# Side-chain swaps in a minibinder against a bacterial DUF218 domain-containing protein

The target was a bacterial DUF218 domain-containing protein.

Target sequence: MDQKEIKKITDYIFLKSANQKADLALVFGTRHQEAINKVFELYRDGLVTKILVSGGINRVSGENEAKEMSDKLIQLGVKNDDIILENKSTNSLENVLFSKQIIDQDFGFDKIKKIIAVVKYYHSRRALMTLKKHFPKTIKLMPVTYEIYGFTIDNWFNNEIGKEKVLSEWNKIPEYLAKGDIEEL

Starting minibinder sequence: QMTTASRVLQRFLGASKEERKRIIADLRAQIDAEEASGARKPFRYSQRDDRDSADEDELDRRR

The predicted pose of the binder on its target:
Amino acid sequence: MDQKEIKKITDYIFLKSANQKADLALVFGTRHQEAINKVFELYRDGLVTKILVSGGINRVSGENEAKEMSDKLIQLGVKNDDIILENKSTNSLENVLFSKQIIDQDFGFDKIKKIIAVVKYYHSRRALMTLKKHFPKTIKLMPVTYEIYGFTIDNWFNNEIGKEKVLSEWNKIPEYLAKGDIEEL
Amino acid sequence: QMTTASRVLQRFLGASKEERKRIIADLRAQIDAEEASGARKPFRYSQRDDRDSADEDELDRRR
Repeated sequence: MDQKEIKKITDYIFLKSANQKADLALVFGTRHQEAINKVFELYRDGLVTKILVSGGINRVSGENEAKEMSDKLIQLGVKNDDIILENKSTNSLENVLFSKQIIDQDFGFDKIKKIIAVVKYYHSRRALMTLKKHFPKTIKLMPVTYEIYGFTIDNWFNNEIGKEKVLSEWNKIPEYLAKGDIEEL
Repeated sequence: QMTTASRVLQRFLGASKEERKRIIADLRAQIDAEEASGARKPFRYSQRDDRDSADEDELDRRR
């Protein structure tokens, strides 16, 4: 890949983190401590007062992702009553659909207007495109990203894991758009 | 190396709003035709979207 291609992919794939308050932080369950730390920072700093953790059984560990992440957030000092679980999803589409259902049931979309989505840096565009497709148009969706796997916006193209992850997202977006599962931001 | 989907996304990003709709419709028709002929497996969401790593794949294979 030449520098012109790298810049085009980089500028498209990696969303910049928002710095605004929101009514809710939505995080898709993960084993990565970086996600837990980022969500805790938002809560500690007063950018959100409620956290929805979405994820069911992790195929590798056999543990419930939402429950495990919730336990870690409580250990960091997040109040149990400020954490809501979506713990039945088995894929990223179900993460979105079941989280939408819980938000509507527990709060109502007349009260929730701004949502921070806590997402992996390299996955941020497709994650936000998925949320936009399925969430009410009245919701302002704002990404907050975290880095993992030891690569950055400036070096992913020189890192074997970074190339794998970024190019996978680049190739998936047109297919997901074509099938109607996501929409442009 | 650039895939067909990657070339489509490059065209898509350089196109007008109306042309983008055409590009996506053409890609959908191509995917549908390939699935119907058996040249492509039907699209499905993966349970592993956020959990794919070399370490996770190795642990999974040992089960």

All structures and outcomes below were computed, and none was confirmed by experiment.

## 1. Positions 45 and 63

Swapping Y to I at position 45 and R to F at position 63, both in binder loops, left predicted binding essentially unchanged. I45 kept the tyrosine's packing against target L93, Y176 and D181 but lost N91. R63 had only grazed target R59, whereas F63, in a shifted pose, lay against target F28, S92, V96, A127 and T130. This largely nonpolar contact came with no net gain, so the starting sequence remained the working design.

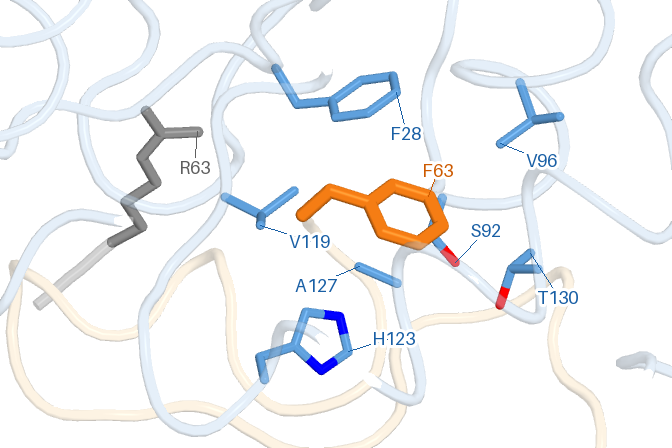
R to F at position 63, with the old binder overlaid on the new pose, the old side chain gray, the new one orange, and target residues including F28, V96 and A127 blue. Here and below, any dashes link polar atoms that lie close in one sampled model; some don't hold up in repeat predictions, and the text doesn't count them.

## 2. Position 5

The calculation was indifferent to A to T at position 5, in the binder's first helix. Alanine and threonine alike only brushed target N171 and P174, so the added hydroxyl and methyl groups apparently found no partner. Alanine was retained.

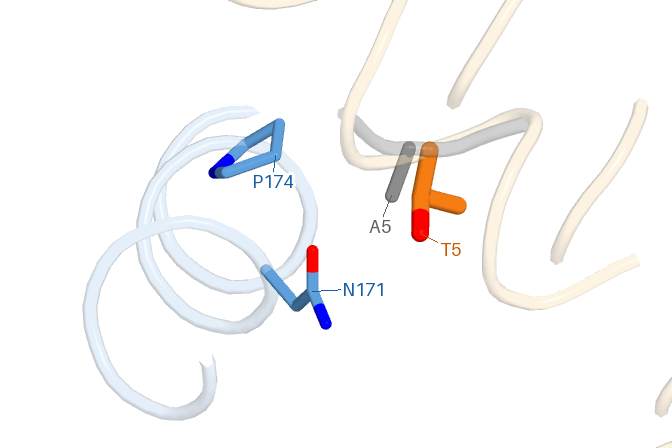
A to T at position 5, beside target N171 and P174.

## 3. Position 53

With S to L at position 53, in the third helix, the modelled interaction was about as strong as before. Serine had made glancing contact with target Y149 and K165, and leucine, in an altered pose, was just as marginal at target S92. Binder R48 no longer sat near the like-charged target R59, but no net benefit followed and the swap was dropped.

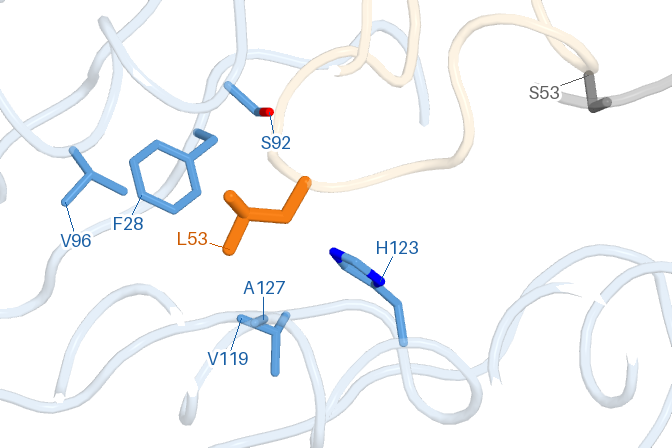
S to L at position 53, with the old binder overlaid on the new pose near target F28, S92 and H123.

## 4. Position 50

The mutant carrying D to Y at position 50 matched the working design in silico. This loop aspartate had scarcely reached target H123, while tyrosine rested against target S92. Binder R48 again parted from target R59, and the repeated neutral result suggested that their repulsion mattered little. The aspartate stayed.

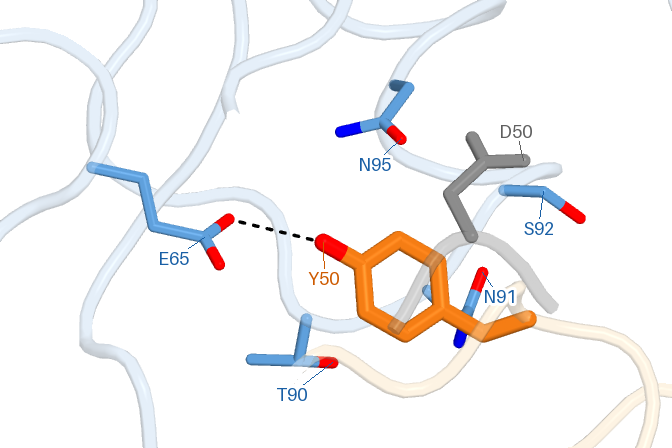
D to Y at position 50, with the old binder overlaid on the new pose near target T90, N91 and S92.

## 5. Positions 24 and 52

A mutant combining I to L at position 24 with D to E at position 52 was predicted to bind more tightly. In the second helix, leucine covered target L177 and A178 as isoleucine had. In the third, D52 had lightly touched target Y149 and K165, and E52 had no consistent partner. The pose shifted, separating binder Q47 from target T90 and binder R48 from target R59. These contacts did not explain the gain, and neither swap could be credited alone. Both entered the working design.

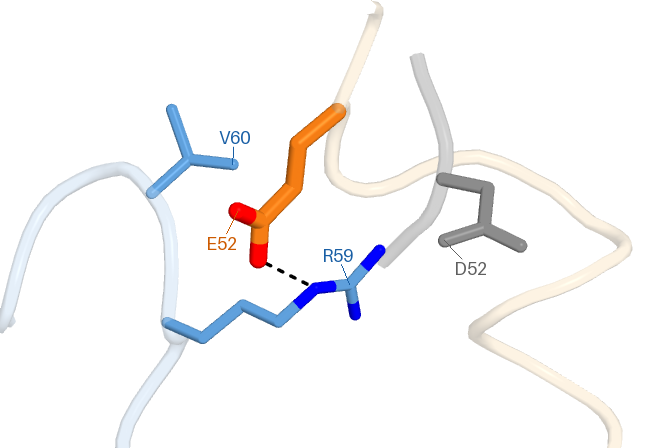
D to E at position 52, with the old binder overlaid on the new pose near target R59 and V60.

## 6. Position 27

L to Y at position 27, in the second helix, was strongly favored by the calculation. Leucine had packed against target P174 and A178, and tyrosine kept both while extending to E175. Its broad ring probably covered this face of the target helix more fully, since aromatic rings sit well against proline and the aliphatic part of glutamate. Elsewhere, binder Q10 gained a hydrogen bond to target K8 and packing with W170, and binder L59 met target K165. This mutant became the working design.

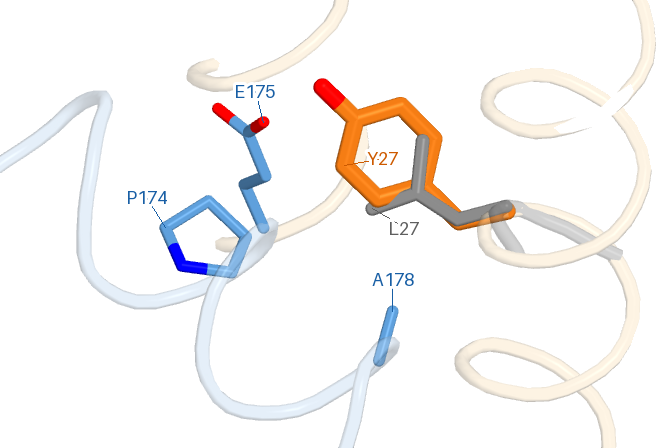
L to Y at position 27, beside target P174, E175 and A178.

## 7. Position 60

Predicted binding held steady after D to A at position 60, in the third helix. The aspartate's salt bridge to target R31 disappeared, and alanine made no lasting contact. Binder E52 also lost its packing with target H123, as did binder E56 with target H32 and K120. The bridge seemed dispensable, perhaps because binder E56 and D57 also paired with R31 in the working design. The swap was not kept.

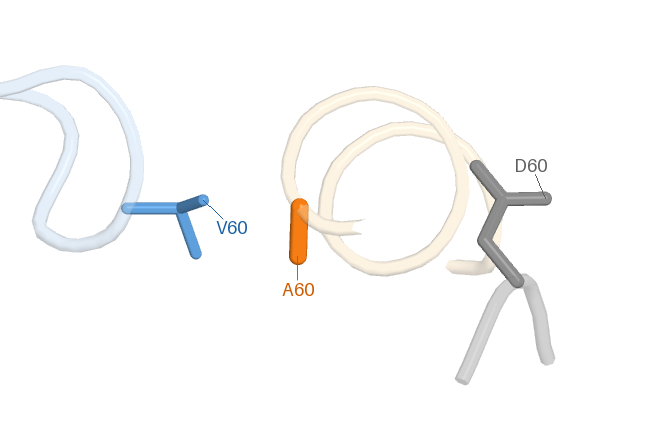
D to A at position 60, with the old binder overlaid on the new pose near target V60.

## 8. Positions 27 and 48

The modelled interaction got weaker with Y to V at position 27 and R to S at position 48. Valine reached only target A178, giving up P174 and E175. In the loop, R48 had skimmed target N91, and serine had no regular partner. As the pose shifted, binder T3 and A5 lost their contacts with target N171, while binder S6 rearranged its hydrogen bonding around target W170 and N171. Loss of the ring was a plausible cause, although the swaps were not separated. Neither was carried forward.

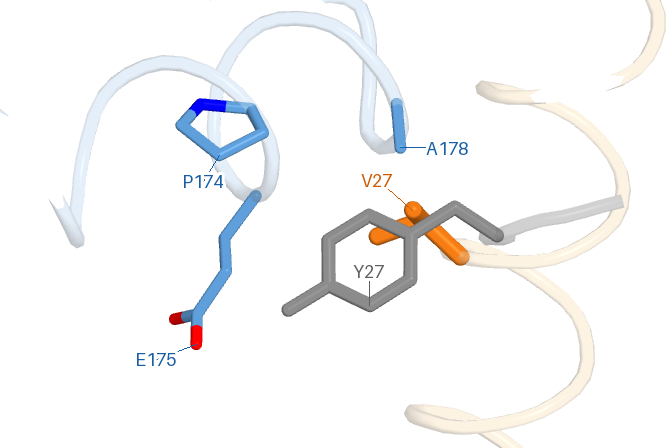
Y to V at position 27, beside target P174, E175 and A178.

## 9. Position 27

With Y to T at position 27 alone, the mutant was expected to be a much weaker binder. Like valine, threonine contacted only target A178. Binder Q10 also lost its hydrogen bond to target K8, and new packing of binder I31 against target K179 and binder D50 against target S92 did not compensate. Short, beta-branched side chains apparently could not span the patch, and they also suit helices poorly. Tyrosine stayed.

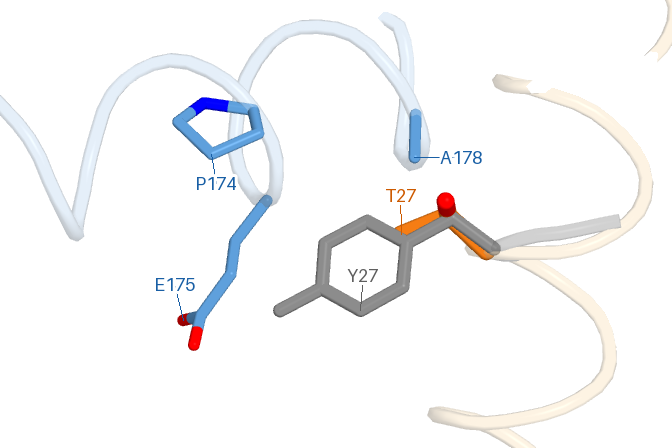
Y to T at position 27, beside target P174, E175 and A178.

## 10. Positions 3 and 5

The pairing of T to Q at position 3 with A to H at position 5 underperformed in silico. In the binder's opening loop, T3 had hydrogen-bonded to target N171, whereas glutamine made no stable contact. Histidine lay against N171 as alanine had. Farther away, binder R20 lost its salt bridge to target E184, and binder Y27 its packing with target E175. The missing hydrogen bond or the bulkier histidine might have unsettled this part of the interface. Both swaps were discarded.

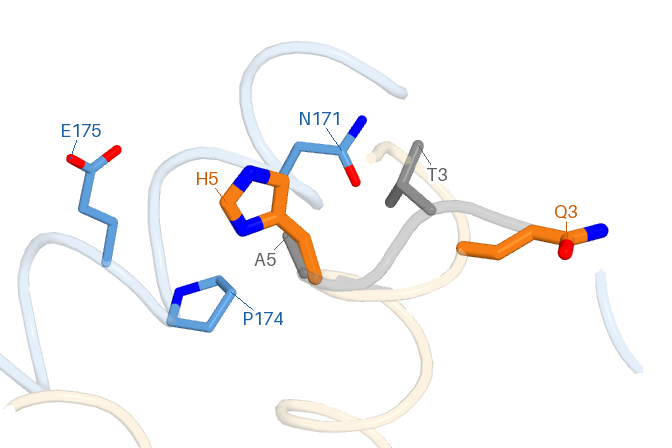
T to Q at position 3 and A to H at position 5, near target N171, P174 and E175.

## 11. Position 60

D to E at position 60 made no appreciable difference to predicted affinity. The longer side chain kept the charge but only grazed target R31, losing the salt bridge, while binder Q10 gained a hydrogen bond to target E5. As with alanine, the bridge appeared to contribute little. The working design kept aspartate.

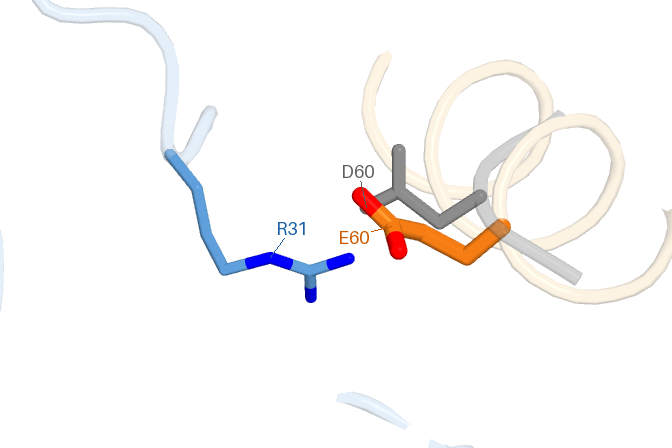
D to E at position 60, beside target R31.

## 12. Position 51

The charge reversal R to E at position 51 was neither favored nor disfavored by the calculation. This loop arginine had formed a salt bridge with target E65, hydrogen-bonded to the backbone of I57 and S89, and packed against T90, N91 and N95. Glutamate merely skirted target N58, R59 and E65.

In the shifted pose, binder R48 took over the bridge to E65 and binder D32 paired with target K179, although binder R20, D49 and D50 lost contacts. The new pairings may have offset the losses. Arginine was retained.

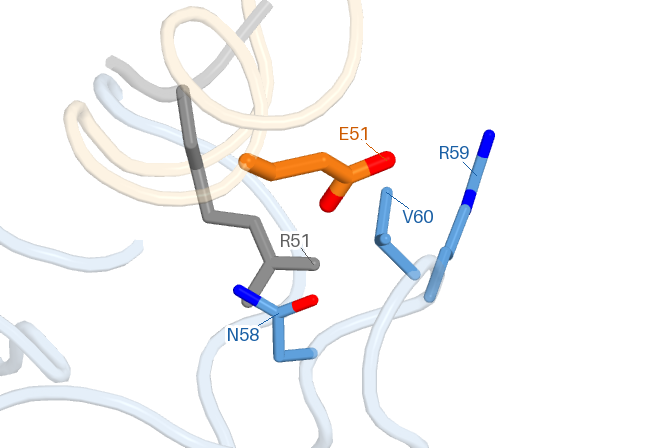
R to E at position 51, with the old binder overlaid on the new pose near target N58, R59 and V60.

## 13. Position 47

After Q to G at position 47, the mutant was expected to bind about as well as the working design. The loop glutamine had no persistent contact, and glycine only approached target N91, so there was probably little to lose. Binder E52 gained a hydrogen bond to target H123, while binder E56 lost packing with target K120. The swap was set aside.

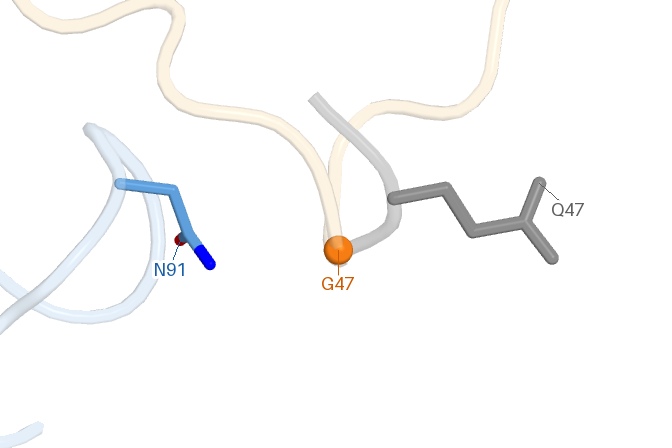
Q to G at position 47, beside target N91.

## 14. Positions 12 and 60

Together, F to Y at position 12 and D to W at position 60 performed on a par with the working design in silico. In the first helix, tyrosine preserved the packing against target L177 and E184 and added a hydrogen bond to E184. Tryptophan exchanged the bridge to target R31 for packing against target Y149 and a hydrogen bond to its backbone. The pose moved, and losses elsewhere, including the bridge from binder R20 to target E184, may have cancelled these additions. Neither swap was adopted.

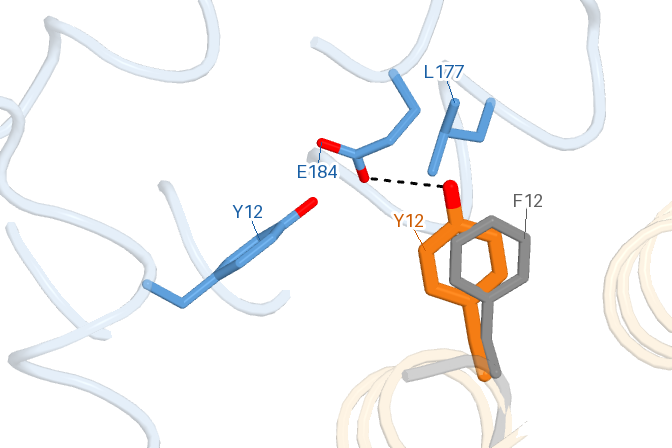
F to Y at binder position 12, near the target's Y12, L177 and E184.

## 15. Positions 10 and 45

The modelled interaction kept roughly its strength with Q to H at position 10 and Y to F at position 45. Histidine, in the first helix, maintained glutamine's contacts with target K8 and W170 and added packing and a hydrogen bond with target E5. Phenylalanine kept target L93, Y176 and D181 and gained T130, but the backbone hydrogen bond to target N91 was lost. The tyrosine hydroxyl thus seemed unnecessary in this combination. The working design was unchanged.

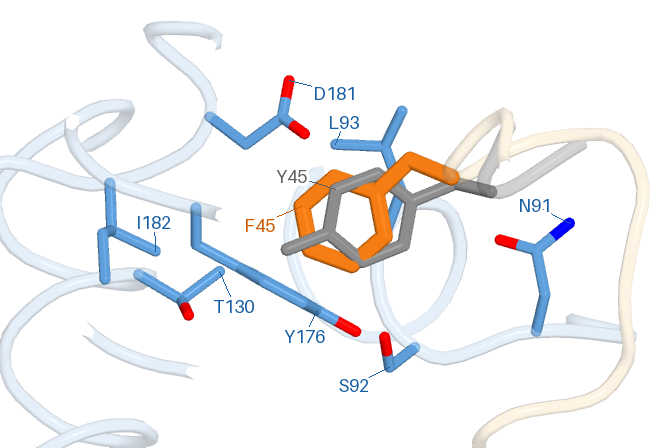
Y to F at position 45, among target residues including N91, L93, T130, Y176 and D181.

## 16. Position 43

F to V at position 43 was neutral in the calculation. The loop phenylalanine had rested against target Y176, whereas valine only brushed target K179. Binder R48 now packed against Y176, possibly making up for the ring. Binder E52 gained a backbone hydrogen bond to target K120, and binder D50 lost its bond to the backbone of target S92. Phenylalanine was kept.

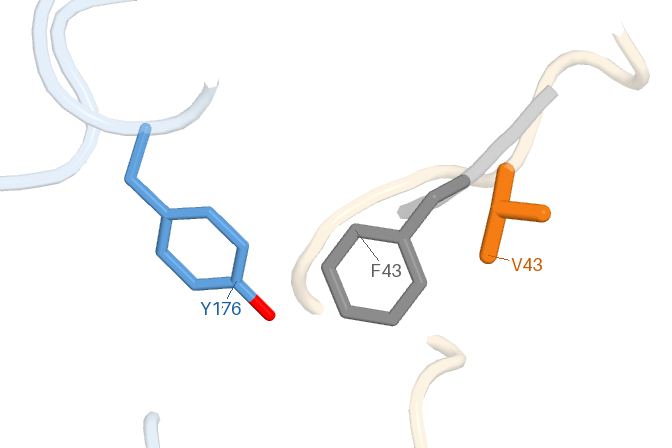
F to V at position 43, beside target Y176.

## Final design and predicted preferences of the target

The best design overall was mutant 6, which was predicted to bind far more tightly than the start and had a confidently modelled interface. It carried I to L at position 24, L to Y at position 27 and D to E at position 52.

Final sequence: QMTTASRVLQRFLGASKEERKRILADYRAQIDAEEASGARKPFRYSQRDDRESADEDELDRRR

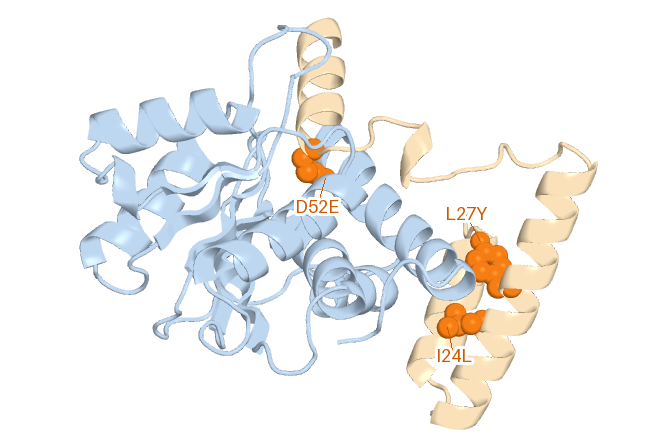
The final complex, with the target pale blue, the binder pale orange and the side chains that differ from the start shown as orange spheres.

The predictions most clearly favored a large aromatic side chain at binder position 27, where tyrosine spanned target P174, E175 and A178. Around it, hydrophobic binder residues L9, F12, L13 and L24 covered target Y12, W170, I173 and L177, while polar binder residues T3, S6 and Q10 hydrogen-bonded to target N171, W170 and K8, respectively. Binder L24 and E52 were favored as a pair. The acidic third helix complemented target R31, K120 and K165, although position 60 did not need its charge. Loop positions 43, 45, 47 and 51 tolerated the swaps tried, and bulkier or less polar residues at 50, 53 and 63 brought no gain in the starting design.

Overall, the predictions favored keeping tyrosine at 27 with its hydrophobic neighbors, and avoiding short, beta-branched residues there or the joint enlargement of binder T3 and A5.